# Design review: a nanobody against L-rhamnose mutarotase

The target was a bacterial L-rhamnose mutarotase, an enzyme that interconverts the α and β forms of the sugar rhamnose. The site was a largely helical surface that mixed nonpolar side chains with charged and polar ones, and the binder was a 116-residue nanobody. All structures and outcomes here were computed, with each sequence change judged from a predicted complex and nothing measured.

Target sequence: MKCRMFSAFRLKPESVPEYVRLHQQVWPELLQVYREAGITQISCFLNGCDVVVYSEYEQEVYQQAKESLSHNSIELRWQALMQTLRDPYFQVLRFEEIFHMSALEGNL

Starting nanobody: EVQLQASGGGLVQAGGSLRLSCAASRSLSRFVFMGWYRQAPGKQRELVASIALNGKKTYPDSVKGRFAISRDNAENTVYLQMNSLKPEDTAVYYCNTLDRRAEEFWGQGTQVTVSS

Structure prediction before any mutation:
């Protein structure tokens, strides 16, 4: 079953250029780790210091992979790096989906 | 430039212990991630311990409870304490660091051989 997730956080103002630079070439091995964990889409959007992240995932694959992903060496390195760029006093926001429409979803 | 020197490997009987050291040419506070990896012949390099700048430590299940990573900021050294060693732990062990610009640095390997 395909699921969607949306979260938001804030960067330190001085970290914005480096955050953008790092996302111009996200490590290919990290992207492969995410694909194997059932993550099929990730989009990061920036406005000033505010970042929102949208992702789509296959529920069954992701639930089985979550624990392994949290200990993956490539994910750990990426998250250690991202932690240094985020505003530590801004709580990550998570959002409930209240509406979804897909024009591509049809009789398959 | 960062230089890393790994040492402390050797031959040990199963059930024994070793402590590996990784001396850095720069302050450890420059690194967002410090880790120990190992590579056995014909196998991929695998992470066996890591410590992030915030102190979070992570271990795979294969070594959890037997290996412990630590750091000494005054000596710019990261340690791997390996206890209850098994023949399966035989490998070349490498230390690795990542700085805030995402530059990776690798030490030369140190051989650990665990005899049965």
């Amino acid at each position: 079953m395909k699921c969607r997730m949306f979260s938001a956080f804030r960067l330190k103002p001085e970290s914005v250029p480096e955050y953008v630079r790092l996302h111009q070439q996200v490590w290919p091995e990290l992207l492969q780790v995410y694909r194997e964990a059932g993550i099929t889409q990730i989009s990061c959007f920036l406005n000033g210091c505010d970042v929102v992240v949208y992702s789509e995932y296959e529920q069954e694959v992701y639930q089985q992979a979550k624990e392994s992903l949290s200990h993956n060496s490539i994910e750990l390195r990426w998250q250690a790096l991202m932690q240094t760029l985020r505003d530590p006093y801004f709580q990550v926001l998570r959002f409930e989906e209240i509406f979804h429409m897909s024009a591509l979803e049809g009789n398959l | 430039e960062v230089q890393l020197q790994a040492s402390g490997g050797g031959l040990v009987q199963a059930g024994g212990s070793l402590r590996l050291s990784c001396a850095a040419s720069r302050s450890l506070s420059r690194f967002v991630f410090m880790g120990w990896y190992r590579q056995a012949p014909g196998k991929q390099r695998e992470l066996v311990a890591s410590i992030a700048l915030n102190g979070k430590k992570t271990y795979p299940d294969s070594v959890k409870g037997r290996f412990a990573i630590s750091r000494d900021n005054a000596e710019n050294t990261v340690y791997l304490q390996m206890n209850s060693l098994k023949p399966e732990d035989t490998a070349v062990y490498y230390c690795n660091t990542l700085d805030r610009r995402a530059e990776e640095f690798w030490g030369q390997g140190t051989q650990v051989t665990v005899s049965s």

Residues are numbered sequentially along each chain, without an antibody numbering scheme. In the starting model, the binder's Val32 and Phe33 in CDR1 lay across the target's Leu76, Arg77, Ala80, Leu81 and Thr84. CDR2 reached the target's His71, Leu76 and Gln83, while CDR3 met Arg21, Trp27 and Arg77. From the framework, Tyr37 hydrogen-bonded to the target's Arg77 and Leu47 rested on its Ser73.

Every mutation below was in the binder. Each variant was built on and compared with the working design, meaning the best design up to that point.

## 1. Ala102→Val

Ala102, in CDR3, lightly touched the target's Leu22, Trp27 and Leu81. The Ala102→Val variant's predicted affinity for the target decreased, and the starting design was retained.

The variant had no reliable pose from which to read new contacts. A larger nonpolar side chain might seem to suit such neighbors, but valine branches close to the backbone and may have crowded the site or altered the loop.

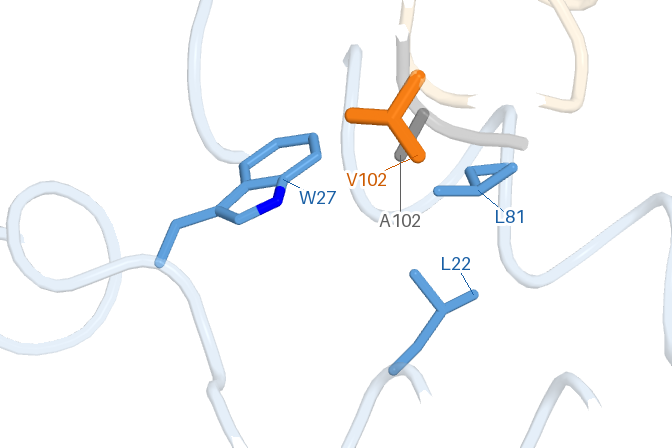
Ala102→Val beside the target's Leu22, Trp27 and Leu81, with the old side chain in gray, the new one in orange and target residues in blue. Here and below, any dashes link polar atoms that lie close in one sampled model; the description keeps to bonds found in a majority of the models.

## 2. Arg100→Lys

Arg100, also in CDR3, made only glancing contact with the target's Glu18 and Leu81. For binding to the target, Arg100→Lys was predicted to be beneficial, and this variant became the working design.

Lysine kept the positive charge and brushed the same residues, so the contacts did not explain the gain. Its slimmer tip may simply have been easier to accommodate at the edge of the interface.

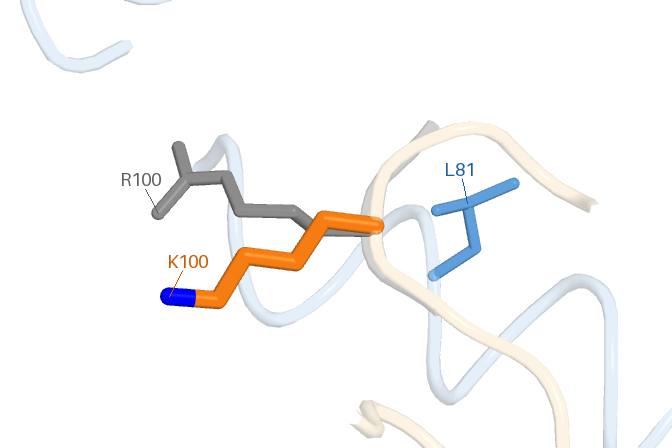
Arg100→Lys, shown with the target's Leu81.

## 3. Gly55→Asn

Gly55, in CDR2, had no consistent contact with the target. Under Gly55→Asn, predicted affinity held about steady, and the mutation was not carried forward.

Asparagine made no consistent contact either. It can adopt some of the backbone conformations that glycine favors in turns, which may be why the loop tolerated it.

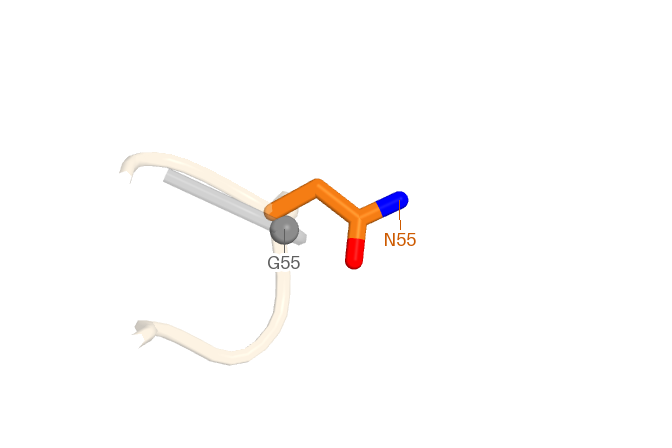
Gly55→Asn, with no target residue near enough to be drawn.

## 4. Leu53→Ser

Leu53, in CDR2, grazed the target's Thr84. The Leu53→Ser variant's predicted affinity fell sharply, so leucine stayed in the working design.

No dependable pose emerged, and leucine's light contact hardly accounted for so large a loss. In this sequence background, its bulk may have helped to hold CDR2 or the docking arrangement in place.

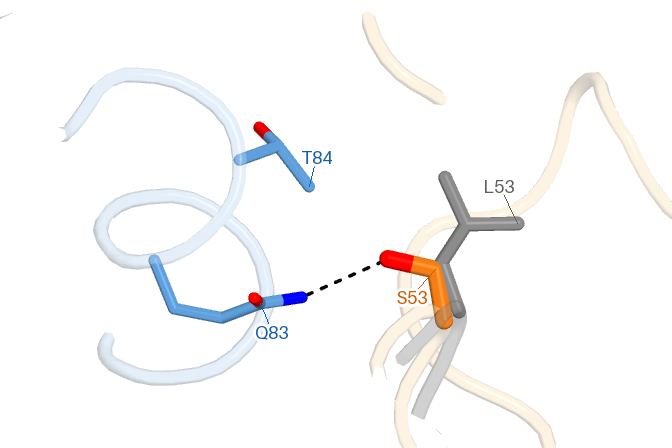
Leu53→Ser, shown with the target's Gln83 and Thr84.

## 5. Val32→Met, Leu98→Ser and Asp99→Asn

Val32 in CDR1 sat against the target's Ala80, Leu81 and Thr84. In CDR3, Leu98 lay on the target's Trp27 and Arg77, and Asp99 just reached its Leu81. For binding to the target, the combination was predicted to be very harmful, and it was set aside.

The complex could not be modelled with confidence. The mutations lengthened a compact packing residue, replaced another with a small polar one and removed a charge. Disturbed nonpolar packing was a plausible cause, but no single mutation could be blamed.

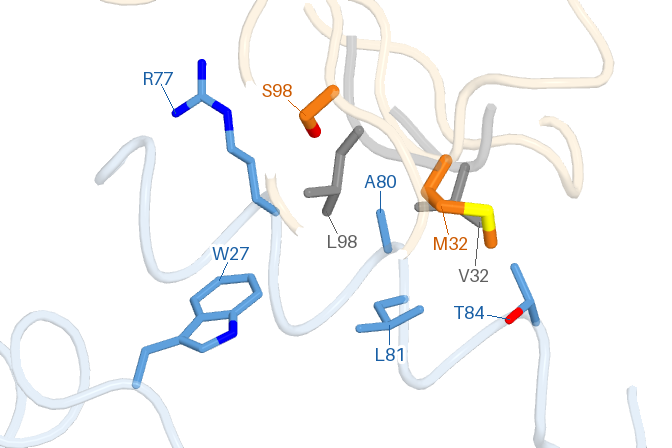
Val32→Met and Leu98→Ser, shown with the target's Trp27, Arg77, Ala80, Leu81 and Thr84.

## 6. Asp99→Glu

Asp99's only contact was its slight one with the target's Leu81. Under Asp99→Glu, predicted affinity dropped steeply, and aspartate was kept.

This variant also lacked a trustworthy pose. The charge was unchanged and the old contact marginal, so the interface offered no clear explanation. Aspartate often hydrogen-bonds to nearby backbone, and the longer glutamate may have failed to support CDR3 in that way.

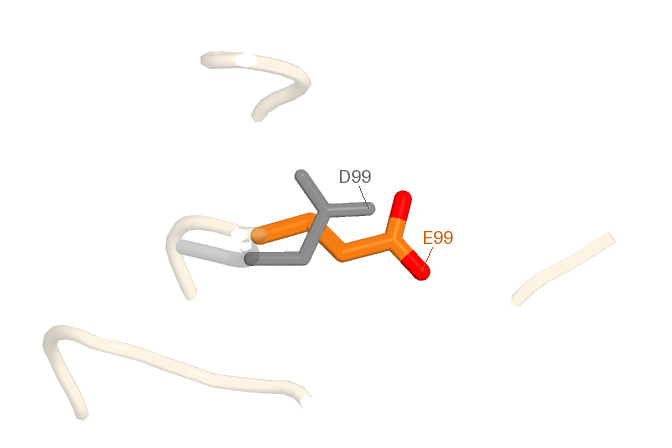
Asp99→Glu, with no target residue within drawing range.

## 7. Leu53→His, Tyr59→Gln and Asn96→Gln

All three original residues touched the target lightly: Leu53 and Tyr59 in CDR2 at Thr84 and His71, respectively, and Asn96 in CDR3 at Arg77. The variant's predicted affinity decreased greatly, and the working design was unchanged.

With no confident placement, the mutations could not be assessed separately. Losing Leu53 had already been costly in this background, but removing the ring at position 59 or lengthening the amide at position 96 could also have contributed.

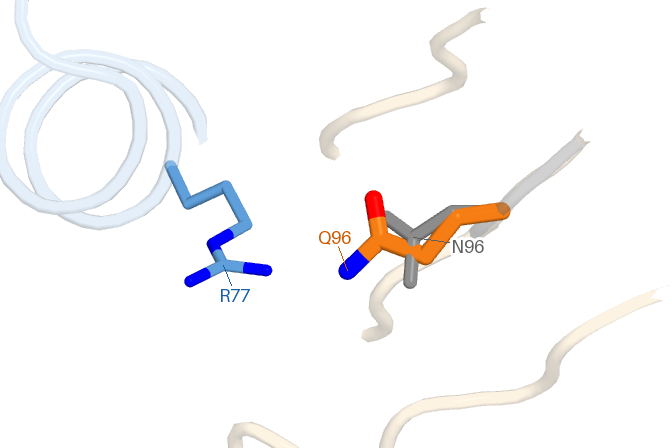
Asn96→Gln near the target's Arg77, with the variant overlaid on the earlier design's pose.

## 8. Thr58→Ser, Asn96→Glu and Glu104→Asp

Thr58, in CDR2, rested against the target's His71 and Leu76. In CDR3, Asn96 skimmed the target's Arg77, while Glu104 formed a salt bridge with it. For binding to the target, this combination was predicted to be beneficial, and all three mutations entered the working design.

Ser58 hydrogen-bonded to His71 and stayed against Leu76. Glu96 formed a new salt bridge with Arg77, and the shorter Asp104 preserved the existing one. Extra negative charge suited the arginine, and losing threonine's methyl group may have let the hydroxyl turn toward the histidine. Because the mutations arrived together, the gain could not be assigned to any one of them.

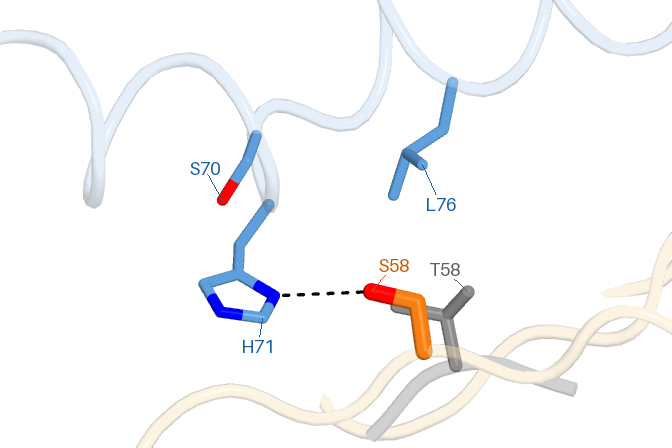
Thr58→Ser, shown with the target's Ser70, His71 and Leu76.

## 9. Val32→Ile, Tyr59→Thr and Asp104→Ile

Val32 still covered the target's Ala80, Leu81 and Thr84. Tyr59 now made a backbone hydrogen bond to the target's His71, and Asp104 paired with its Arg77. Under these mutations, predicted affinity went down sharply, and none was adopted.

No reliable complex was obtained. Isoleucine at position 104 could not form a salt bridge, and the extra carbon at position 32 may have overfilled a close fit. Threonine at position 59 could in principle keep a backbone bond, though losing the ring might have shifted the chain. These possibilities remained unresolved.

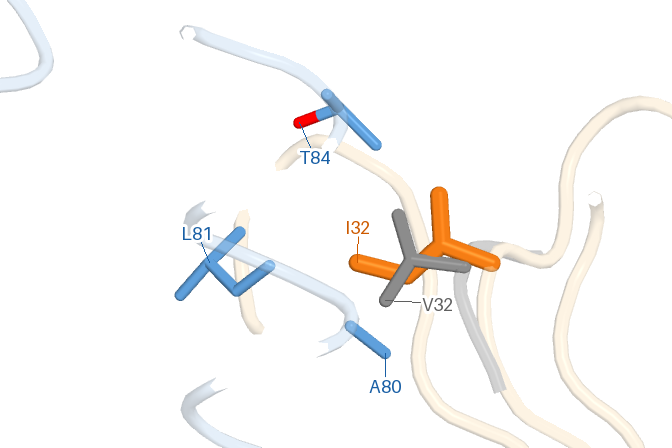
Val32→Ile, shown with the target's Ala80, Leu81 and Thr84.

## 10. Leu53→Ser

The mutation from variant 4 was made again, now in a design carrying Ser58, Glu96 and Asp104. Leu53 still only grazed the target's Thr84. For binding to the target, Leu53→Ser was predicted to be beneficial here, and the variant became the working design.

Ser53 formed a hydrogen bond with the target's Gln83, exchanging a marginal nonpolar contact for a specific polar one. The same mutation had therefore given opposite results in two backgrounds. One reading was that the mutations of variant 8 secured the pose enough for leucine to become dispensable and for serine to reach its partner.

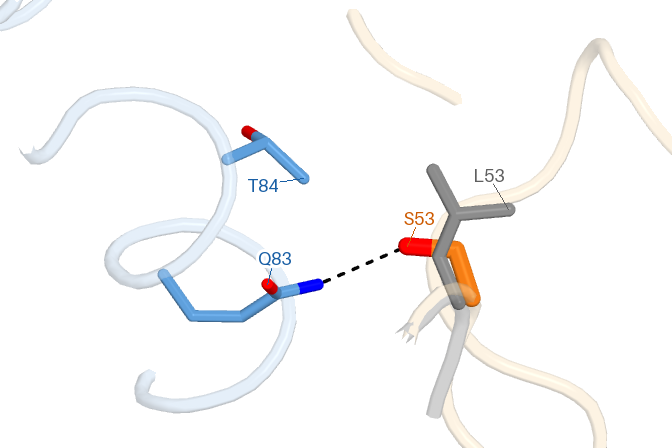
Leu53→Ser in the updated background, shown with the target's Gln83 and Thr84.

## 11. Phe33→Ala

Phe33, in CDR1, lay across the target's Leu76, Arg77 and Ala80 at the center of the site. Under Phe33→Ala, predicted affinity fell steeply, and phenylalanine was retained.

The nanobody adopted a different pose, with Ala33 against the target's Gln59. A methyl group could not cover the helical surface that the ring had occupied. The change of pose suggested that Phe33 helped determine where the binder docked.

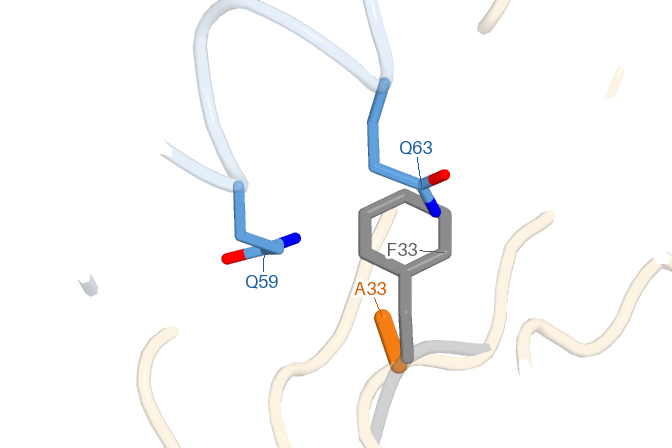
Phe33→Ala with the target's Gln59 and Gln63, with the old binder overlaid on the new pose.

## 12. Tyr59→Lys, Leu98→Arg and Asp104→Gly

In the current model, Tyr59 lightly touched the target's His71. Leu98 packed against the target's Arg77, which Asp104 now only brushed. The variant's predicted affinity decreased greatly, and it was discarded.

Its pose was too uncertain to interpret. Together, the mutations added positive charge and removed an acid, which would be expected to suit a site built around Arg77 poorly. Arg98 in particular could have put like charges side by side, although its effect was not isolated.

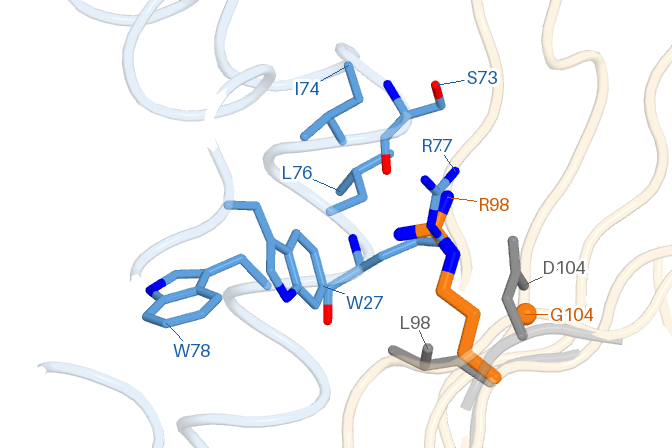
Leu98→Arg and Asp104→Gly near the target's Trp27, Ser73, Ile74, Leu76, Arg77 and Trp78, with the variant overlaid on the earlier design's pose.

## 13. Glu96→Tyr

Glu96, in CDR3, formed a salt bridge with the target's Arg77. For binding to the target, Glu96→Tyr was predicted to be very harmful, and glutamate stayed.

The variant could not be placed confidently. Tyrosine can stack against arginine, but here it removed the complementary charge and added a bulky ring. Since the smaller, neutral asparagine had supported a pose in earlier designs, crowding may have mattered alongside the lost salt bridge.

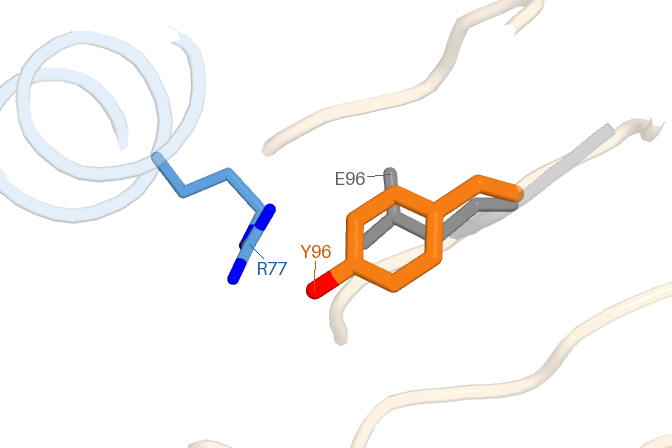
Glu96→Tyr beside the target's Arg77, with the variant overlaid on the earlier design's pose.

## 14. Ala52→Arg, Asn54→Tyr and Ser58→Gly

All three positions lay in CDR2. Ala52 just touched the target's Ala80, Asn54 rested on its Gln83, and Ser58 hydrogen-bonded to its His71 while contacting Leu76. Under these mutations, predicted affinity went down sharply, leaving the working design as it was.

Arg52 lay against the target's Gln79 and Ala80 and hydrogen-bonded to Gln83. Tyr54 hydrogen-bonded to the target's Lys12 and packed against Gln83 and Thr84. However, Gly58 made no lasting contact, and the unmutated Ser53 lost its bond to Gln83. The new interactions apparently did not compensate for those given up, though the individual contributions were unknown.

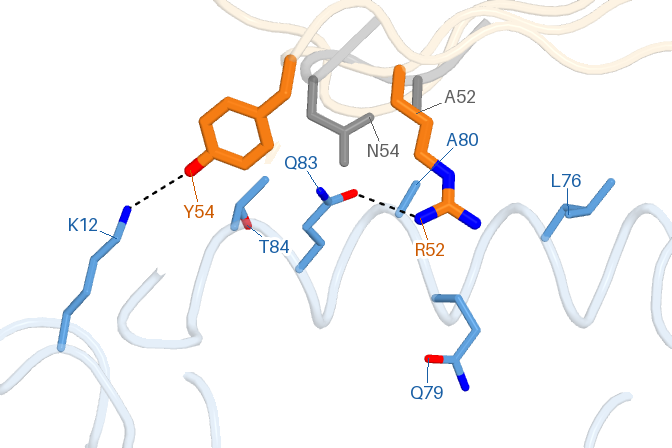
Ala52→Arg and Asn54→Tyr, shown with the target's Lys12, Leu76, Gln79, Ala80, Gln83 and Thr84.

## 15. Ser58→Leu

Ser58 hydrogen-bonded to the target's His71 and sat against its Leu76. The Ser58→Leu variant's predicted affinity decreased greatly, so serine was kept.

Leu58 still packed against Leu76 but had no hydroxyl to offer His71. Farther along CDR2, Ser53 lost its hydrogen bond to the target's Gln83, and Asn54 no longer rested on that residue. The larger side chain probably displaced the loop, spreading the cost beyond the mutated position.

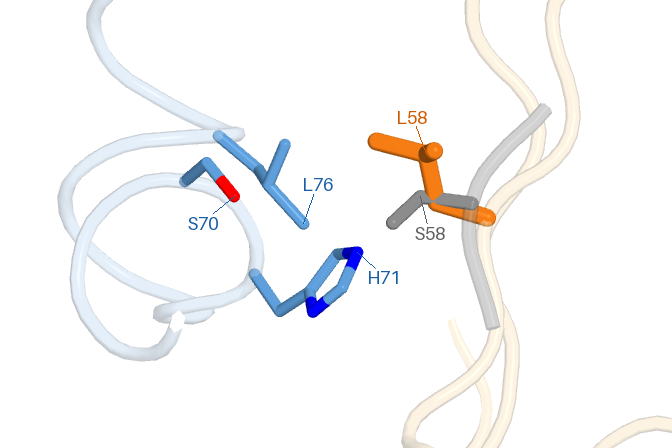
Ser58→Leu, shown with the target's Ser70, His71 and Leu76.

## 16. Val32→Gly

Val32, in CDR1, packed against the target's Ala80, Leu81 and Thr84. For binding to the target, Val32→Gly was predicted to be very harmful, and valine was retained.

No reliable pose remained. Glycine removed the side chain covering this mostly nonpolar patch and may also have loosened CDR1. Methionine and isoleucine had appeared only alongside other mutations, so the evidence against removing valine was firmer than that against enlarging it.

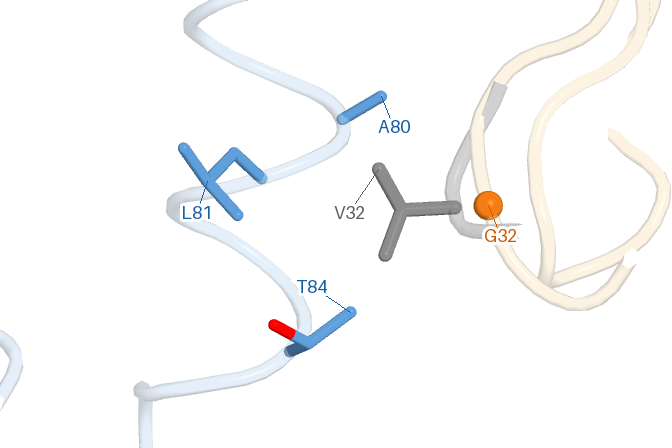
Val32→Gly near the target's Ala80, Leu81 and Thr84, with the variant overlaid on the earlier design's pose.

## The final design

The best design overall was variant 10, which carried Leu53→Ser, Thr58→Ser, Asn96→Glu, Arg100→Lys and Glu104→Asp. Its predicted binding was far better than that of the starting nanobody, and its interface was modelled with confidence.

Final nanobody: EVQLQASGGGLVQAGGSLRLSCAASRSLSRFVFMGWYRQAPGKQRELVASIASNGKKSYPDSVKGRFAISRDNAENTVYLQMNSLKPEDTAVYYCETLDKRAEDFWGQGTQVTVSS

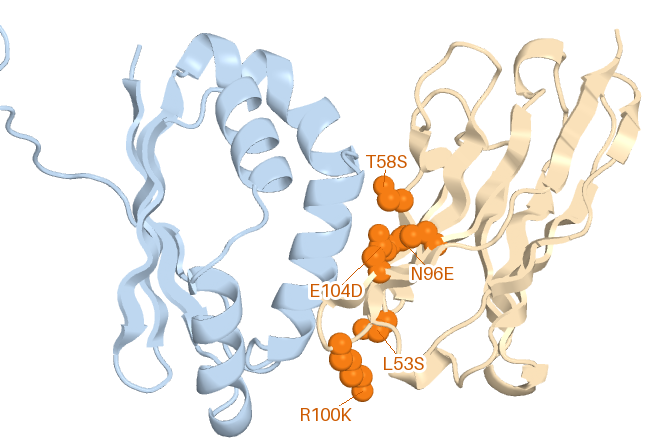
The whole final complex, with the target in pale blue, the binder in pale orange and the side chains that differ from the start as orange spheres.

## What the predictions favored at this site

The predictions favored nonpolar packing along the target's helix from Leu76 to Thr84. This came from a compact valine at binder position 32 and an aromatic ring at 33, and stripping either side chain was very costly.

The target's Arg77 was best served by a mixture of packing and polar partners. The binder's Phe33 and Leu98 lay against it, Tyr37 hydrogen-bonded to it, and Glu96 supplied a salt bridge. Asp104 added nearby negative charge, although its direct contact was marginal in the final model. Alongside, the binder's Tyr37 and Leu47 covered the target's Ser73.

In CDR2, small polar residues were favored: Ser58 for the target's His71, and Ser53 and Asn54 for its Gln83. Serine at 53 helped only after the changes at 58, 96 and 104 were in place. At the edge of the site, lysine was preferred to arginine at binder position 100. The binder's Asp61 remained near the target's Glu67, a like-charge pairing that no variant addressed.

The predictions argued against bulky replacements at binder positions 58 and 96 and, less conclusively, against added positive charge near the target's Arg77. They also disfavored even modest enlargement of the binder's Asp99 or Ala102, despite how lightly those residues touched the target.